The starting design is a 65-residue minibinder that lays a strand and a helix against orotidine 5'-phosphate decarboxylase from Bacillota.

Target sequence: MMKDLPIIALDFESKEKVNQFLDLFDESLFVKVGMELFYQEGPQLINEIKERGHDVFLDLKLHDIPNTVGKAMEGLAKLNVDLVNVHAAGGVKMMSEAIKGLRKHNQHTKIIAVTQLTSTTEDMYDTNKIYKPRLKRPF

Starting design: DENKAILFIKIHASAKKNEDQAEAAVKLKREIKESDPNVEPMLMIEGKDKKPLKELYNIVIKLMQ

The binder's second strand pairs with a target strand, with backbone hydrogen bonds from Leu43 and Ile45 to the target's Ile7 to Ala9 segment. Its second helix covers a hydrophobic patch, setting Leu53 against target Ile8, Phe12 and Phe21, and Tyr57 against target Pro6, Ile8, Phe25 and Leu29. From the first strand, binder Phe8 reaches target Ile7, Phe57 and Ile112. Every structure and outcome here is a computed prediction, not a laboratory measurement. All mutations are in the binder, and each variant is compared with the best design so far, called the parent sequence.

## Variant 1: Positions 5, 10, 25 and 50

Together, Ala5 to Pro, Lys10 to Arg, Ala25 to Gly and Lys50 to Ala are expected to improve binding. In the second helix, Lys50 lies against target Phe21 and Leu24, whereas alanine meets Phe12 and Phe21, an aromatic surface that may suit a small nonpolar group. Pro5 and Arg10 only graze the target, and Gly25 makes no lasting contact. The binder also shifts, easing its Glu46 away from the like charge of target Asp11. No single mutation can be credited, and all four enter the parent sequence.

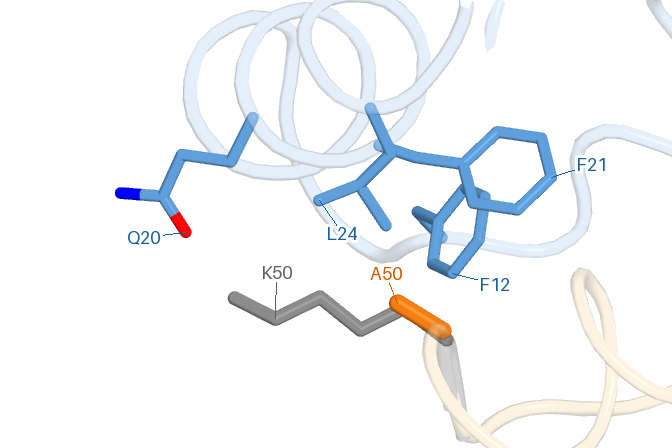
Lys50 to Ala, with the old side chain gray, the new one orange, and target Phe12, Gln20, Phe21 and Leu24 blue. Only one of the repeated predictions is pictured each time, with dashes for its possible hydrogen bonds; a bond that most other predictions lack is treated as absent in the text.

## Variant 2: Position 2

The Glu2 to Asp mutation boosts predicted affinity for the target. The glutamate, in the N-terminal loop, has no stable partner, while the shorter aspartate brushes target Met1 as the binder repositions. So faint a contact does not explain the gain. Asp2 is carried forward.

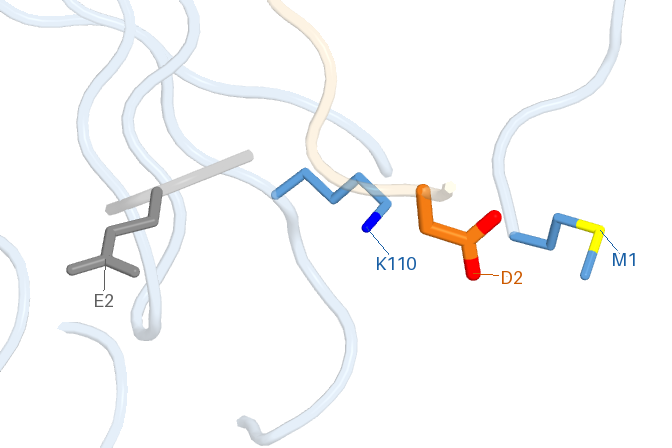
Glu2 to Asp near target Met1 and Lys110, with the old binder laid onto the new pose.

## Variant 3: Positions 8 and 28

The prediction for Phe8 to Asp with Leu28 to Ala is reduced affinity. In the parent sequence, Phe8 rests against target Ile7, Phe57, Ile112 and Glu122 and hydrogen-bonds through its backbone to Thr120. Aspartate exchanges all this for a backbone bond to target Ala113. A charged group probably suits this largely nonpolar site poorly, although the change at position 28, away from the interface, may contribute. Neither mutation is kept.

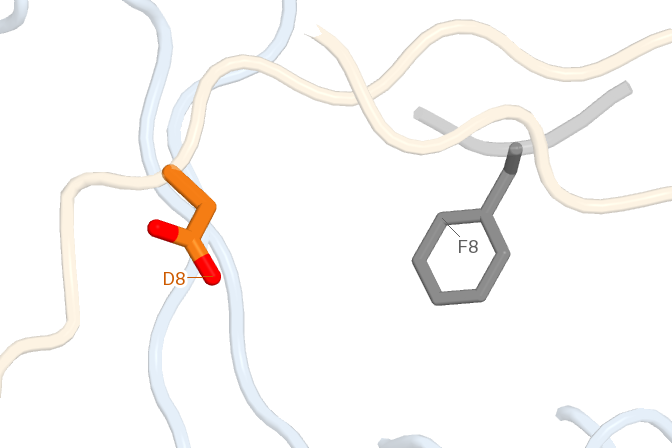
Phe8 to Asp, with the old binder laid onto the new pose and no target residue near enough to draw.

## Variant 4: Position 57

Incorporating Tyr57 to Pro is predicted to reduce affinity sharply. The tyrosine spans target Pro6, Ile8, Phe25 and Leu29, but the proline variant cannot be placed reliably on the target. Proline removes the aromatic ring and lacks the amide hydrogen that a helix uses, so it plausibly harms both the contact and the helix presenting it. Tyr57 stays.

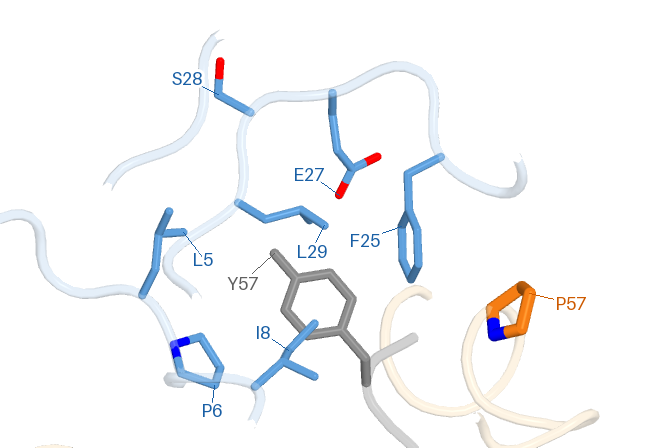
Tyr57 to Pro, with the variant laid onto the earlier pose beside target Pro6, Ile8, Phe25 and Leu29.

## Variant 5: Position 8

Phe8 to Lys is expected to weaken binding. The ring's contacts with target Ile7, Phe57 and Ile112 vanish, and the new lysine sits near target Lys61, another positive charge. Since variants with either charge here fare worse, lost hydrophobic contact is a likely common cause. The parent sequence retains Phe8.

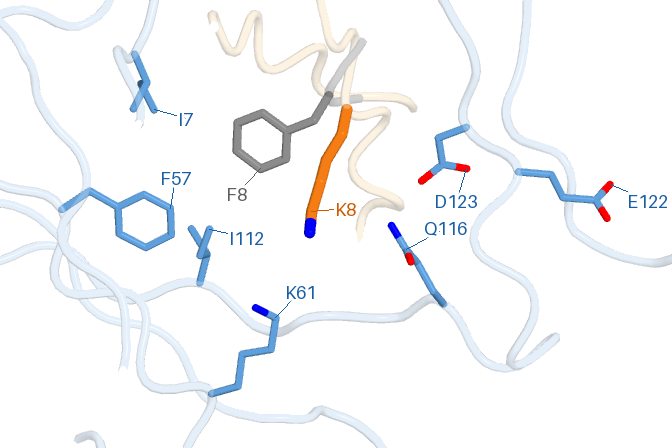
Phe8 to Lys, with target residues including Ile7, Phe57, Lys61 and Ile112.

## Variant 6: Position 53

The Leu53 to Trp mutation severely compromises computed affinity. Leucine projects from the second helix among target Ile8, Phe12 and Phe21. Tryptophan, despite its greater surface, loses Phe12 and gains no partner, which suggests that shape matters here as well as hydrophobicity. The mutation is dropped.

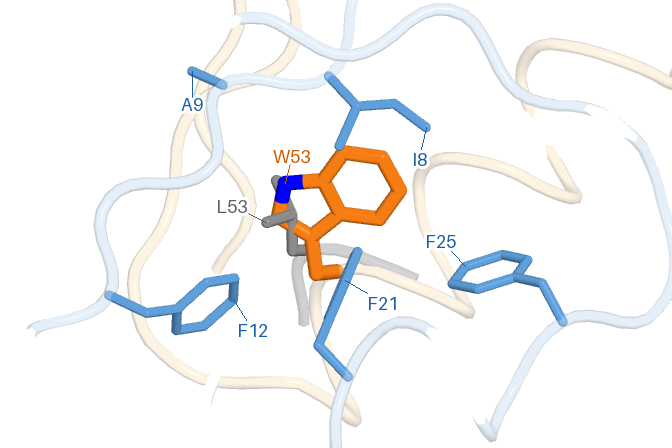
Leu53 to Trp among target Ile8, Ala9, Phe12, Phe21 and Phe25.

## Variant 7: Positions 44 and 57

Met44 to Phe with Tyr57 to Asn is modelled as affinity-reducing. On the second strand, phenylalanine keeps methionine's contacts with target Ile7, Lys32 and Phe57 and adds Ala9. The small, polar Asn57, however, reaches only target Ile8, giving up Pro6, Phe25 and Leu29, and binder Leu53 and Met64 lose contacts too. A loosened helix seems the likelier cause, but the mutations are not separated. Both are discarded.

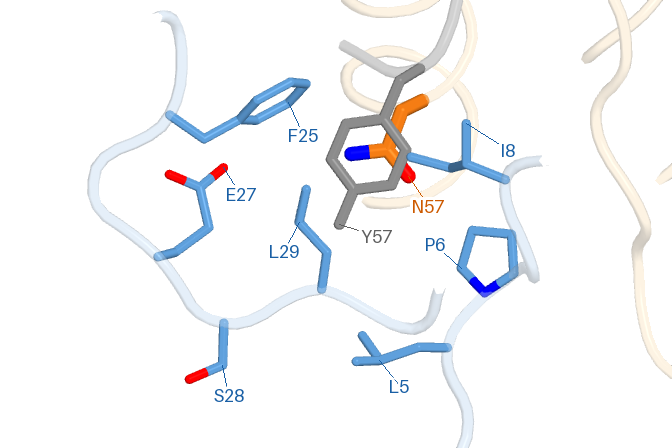
Tyr57 to Asn, with target residues including Pro6, Ile8, Phe25 and Leu29.

## Variant 8: Positions 28 and 54

Incorporating Leu28 to Tyr and Lys54 to Ser greatly reduces predicted affinity. Lys54 lies along target Leu24 and Phe25 and hydrogen-bonds to the Leu24 backbone, showing how lysine can offer both a nonpolar stem and a polar tip. Serine, apparently too short, keeps none of this. Tyr28 has no regular target contact but could disturb the binder's fold. The parent sequence is unchanged.

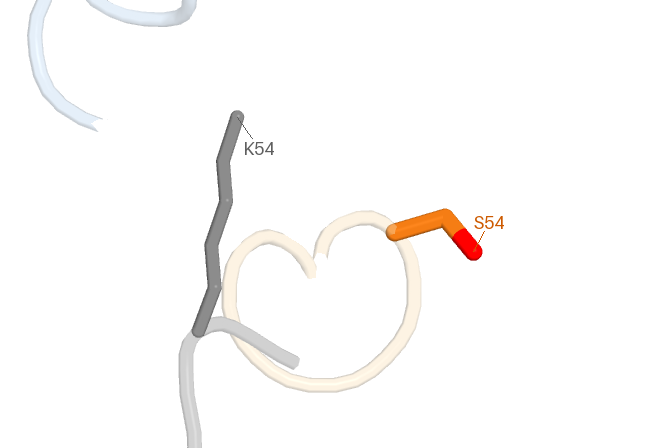
Lys54 to Ser, with the old binder laid onto the new pose and no target residue within drawing range.

## Variant 9: Positions 7 and 44

Leu7 to Ala with Met44 to Leu is expected to improve binding. Ala7, on the first strand, gives up a contact with target Thr121, while Leu44 keeps target Ile7 and Lys32 but leaves Phe57. As the binder moves, its Phe8 parts from target Ile7 and its Asp2 forms a salt bridge with target Lys110. That charge pair may offset the lost contacts, though neither mutation's share is known. Both join the parent sequence.

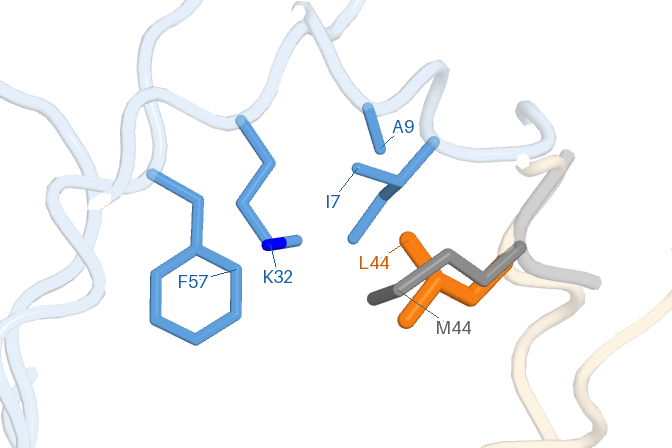
Met44 to Leu beside target Ile7, Ala9, Lys32 and Phe57.

## Variant 10: Positions 6, 7, 28 and 57

The mutations Ile6 to Arg, Ala7 to Pro, Leu28 to Ser and Tyr57 to Leu severely compromise predicted affinity. No dependable bound arrangement emerges, so new contacts cannot be read. Possible causes include a charge where Ile6 meets target Ile112, a proline interrupting the first strand, a polar residue at position 28 and the missing Tyr57 ring. None is carried forward.

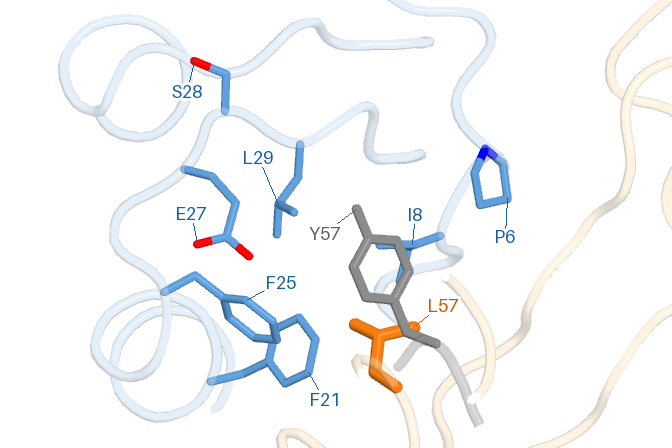
Tyr57 to Leu, with target residues including Pro6, Ile8, Phe25 and Leu29.

## Variant 11: Position 5

The computed effect of Pro5 to Phe is lower affinity. This loop proline has no persistent target contact, whereas phenylalanine leans on target Pro133 and Arg134. The binder shifts, however, and its Asp2 loses the salt bridge to target Lys110, so the new contact may come at the cost of a better overall placement. Pro5 remains.

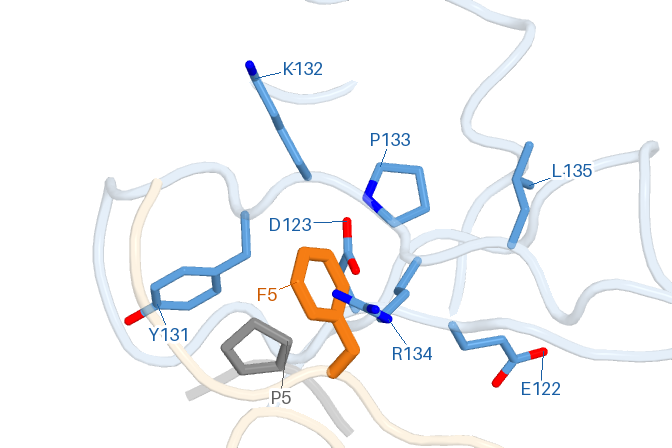
Pro5 to Phe, with target residues including Tyr131, Lys132, Pro133 and Arg134.

## Variant 12: Positions 8, 21, 53 and 54

Incorporating Phe8 to Leu, Gln21 to Asn, Leu53 to Trp and Lys54 to Trp is predicted to cut affinity steeply. Leu8 preserves contact with target Phe57 and Ile112, and binder position 21 stays out of the interface. Trp53 again loses target Phe12, while Trp54 keeps target Phe25 but loses Leu24 and its hydrogen bond. Given variant 6, Trp53 might be enough to explain the fall. The parent sequence stands.

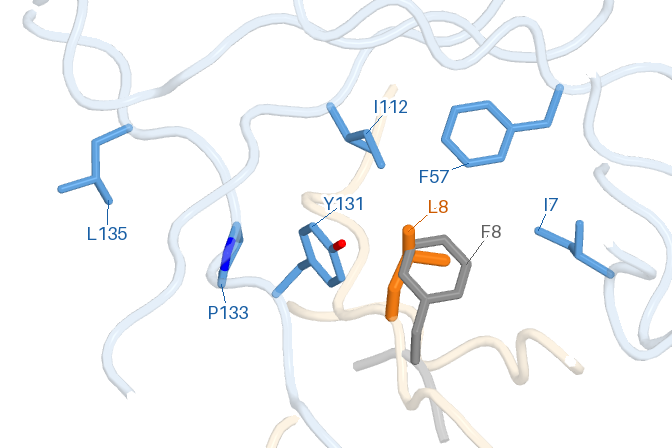
Phe8 to Leu, with target residues including Ile7, Phe57 and Ile112.

## Variant 13: Positions 3 and 53

Asn3 to Asp with Leu53 to Tyr is expected to weaken binding greatly. Tyrosine retains target Ile8, Phe12 and Phe21 and even adds a hydrogen bond to the Ala9 backbone, while neither loop residue at position 3 engages the target. The contacts do not account for the loss. Taken with the tryptophan variants, it suggests that bulky aromatics fit poorly here, although Asp3 may share responsibility. Both mutations are set aside.

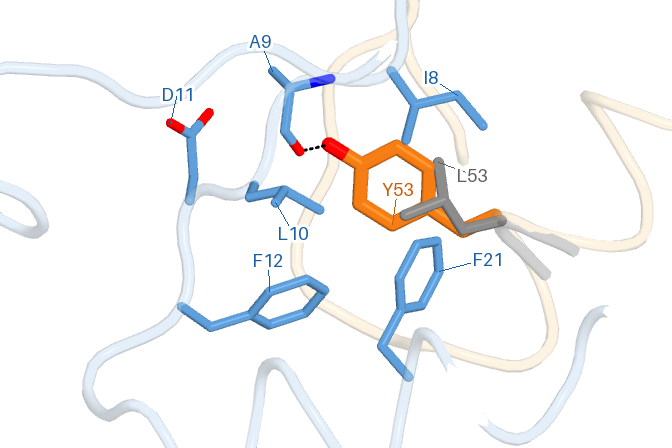
Leu53 to Tyr, with target residues including Ile8, Ala9, Phe12 and Phe21.

## Variant 14: Position 38

The Asn38 to Gly mutation strongly compromises modelled affinity. Neither residue holds a target contact, so the interface offers no direct explanation. The binder does move, and glycine may loosen the loop leading into its second strand. Asn38 is retained.

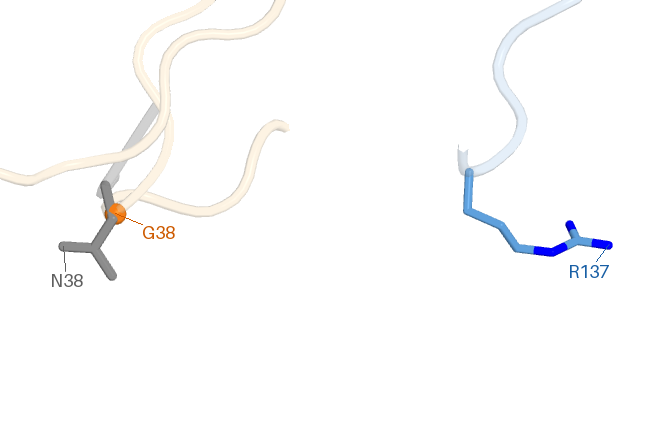
Asn38 to Gly, shown with target Arg137.

## Variant 15: Position 45

Ile45 to Leu is predicted to be affinity-reducing. Leucine preserves the backbone bonds to target Ile7 and Ala9 and the contact with Pro6, and it also reaches Ile8. In the adjusted pose, binder Tyr57 gains a hydrogen bond to target Glu27, but binder Leu53 loses target Phe12. Beta-branched isoleucine favors strands and may position the neighboring helix better. The parent sequence keeps Ile45.

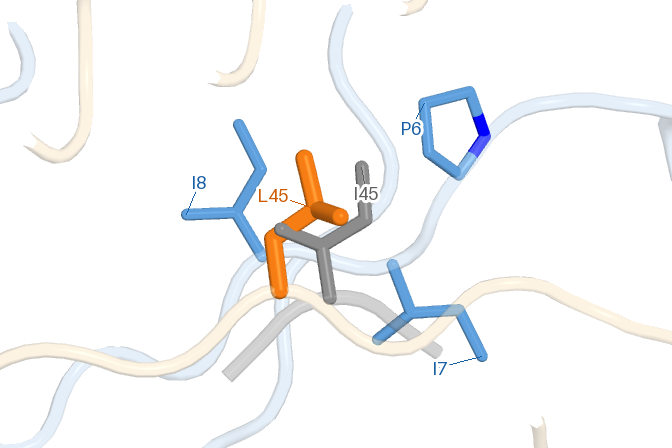
Ile45 to Leu beside target Pro6, Ile7 and Ile8.

## Variant 16: Position 28

Incorporating Leu28 to Val sharply reduces expected affinity. Neither side chain engages the target, yet the binder shifts, breaking the salt bridges from its Asp2 to target Lys110 and from its Lys29 to target Asp4. Valine is shorter and less suited to a helix. Variants carrying alanine, tyrosine or serine here also fare worse, albeit alongside other mutations, so leucine may support the binder's internal packing. Leu28 stays.

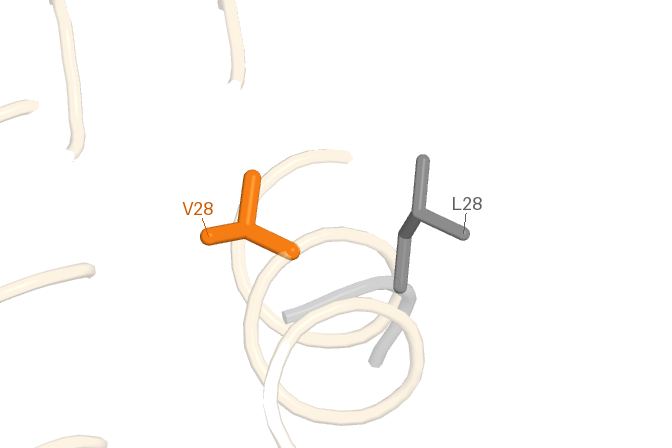
Leu28 to Val, with the old binder laid onto the new pose and no target residue close enough to show.

## The resulting design

The best design is variant 9, predicted to bind far better than the start, with a confidently modelled interface. It carries Glu2 to Asp, Ala5 to Pro, Leu7 to Ala, Lys10 to Arg, Ala25 to Gly, Met44 to Leu and Lys50 to Ala.

Final design: DDNKPIAFIRIHASAKKNEDQAEAGVKLKREIKESDPNVEPMLLIEGKDAKPLKELYNIVIKLMQ

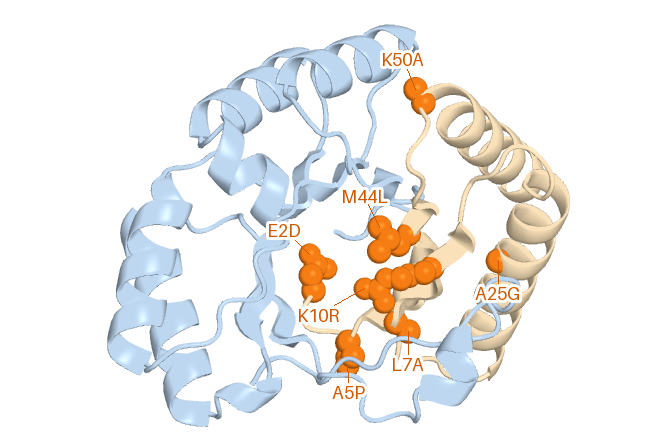
The whole final complex, with the target pale blue, the binder pale orange and side chains that differ from the start as orange spheres.

Against this target, the predictions favor a binder strand paired with target Ile7 to Ala9, with nonpolar side chains at binder positions 42 to 44 and isoleucine at 45. Beside it, they favor a helix covering the hydrophobic patch, with leucine at 53, a long lysine at 54 reaching the target Leu24 backbone, and a broad tyrosine ring at 57. Binder position 8 is best kept hydrophobic against target Phe57 and Ile112, while an acid at 2 and a base at 29 complement target Lys110 and Asp4.

The predictions disfavor charge at binder position 8, bulky aromatics at 5 and 53, proline at 57, and probably short polar residues at 54 and 57. They also favor preserving binder Leu28 and Asn38, even though neither makes lasting contact with the target.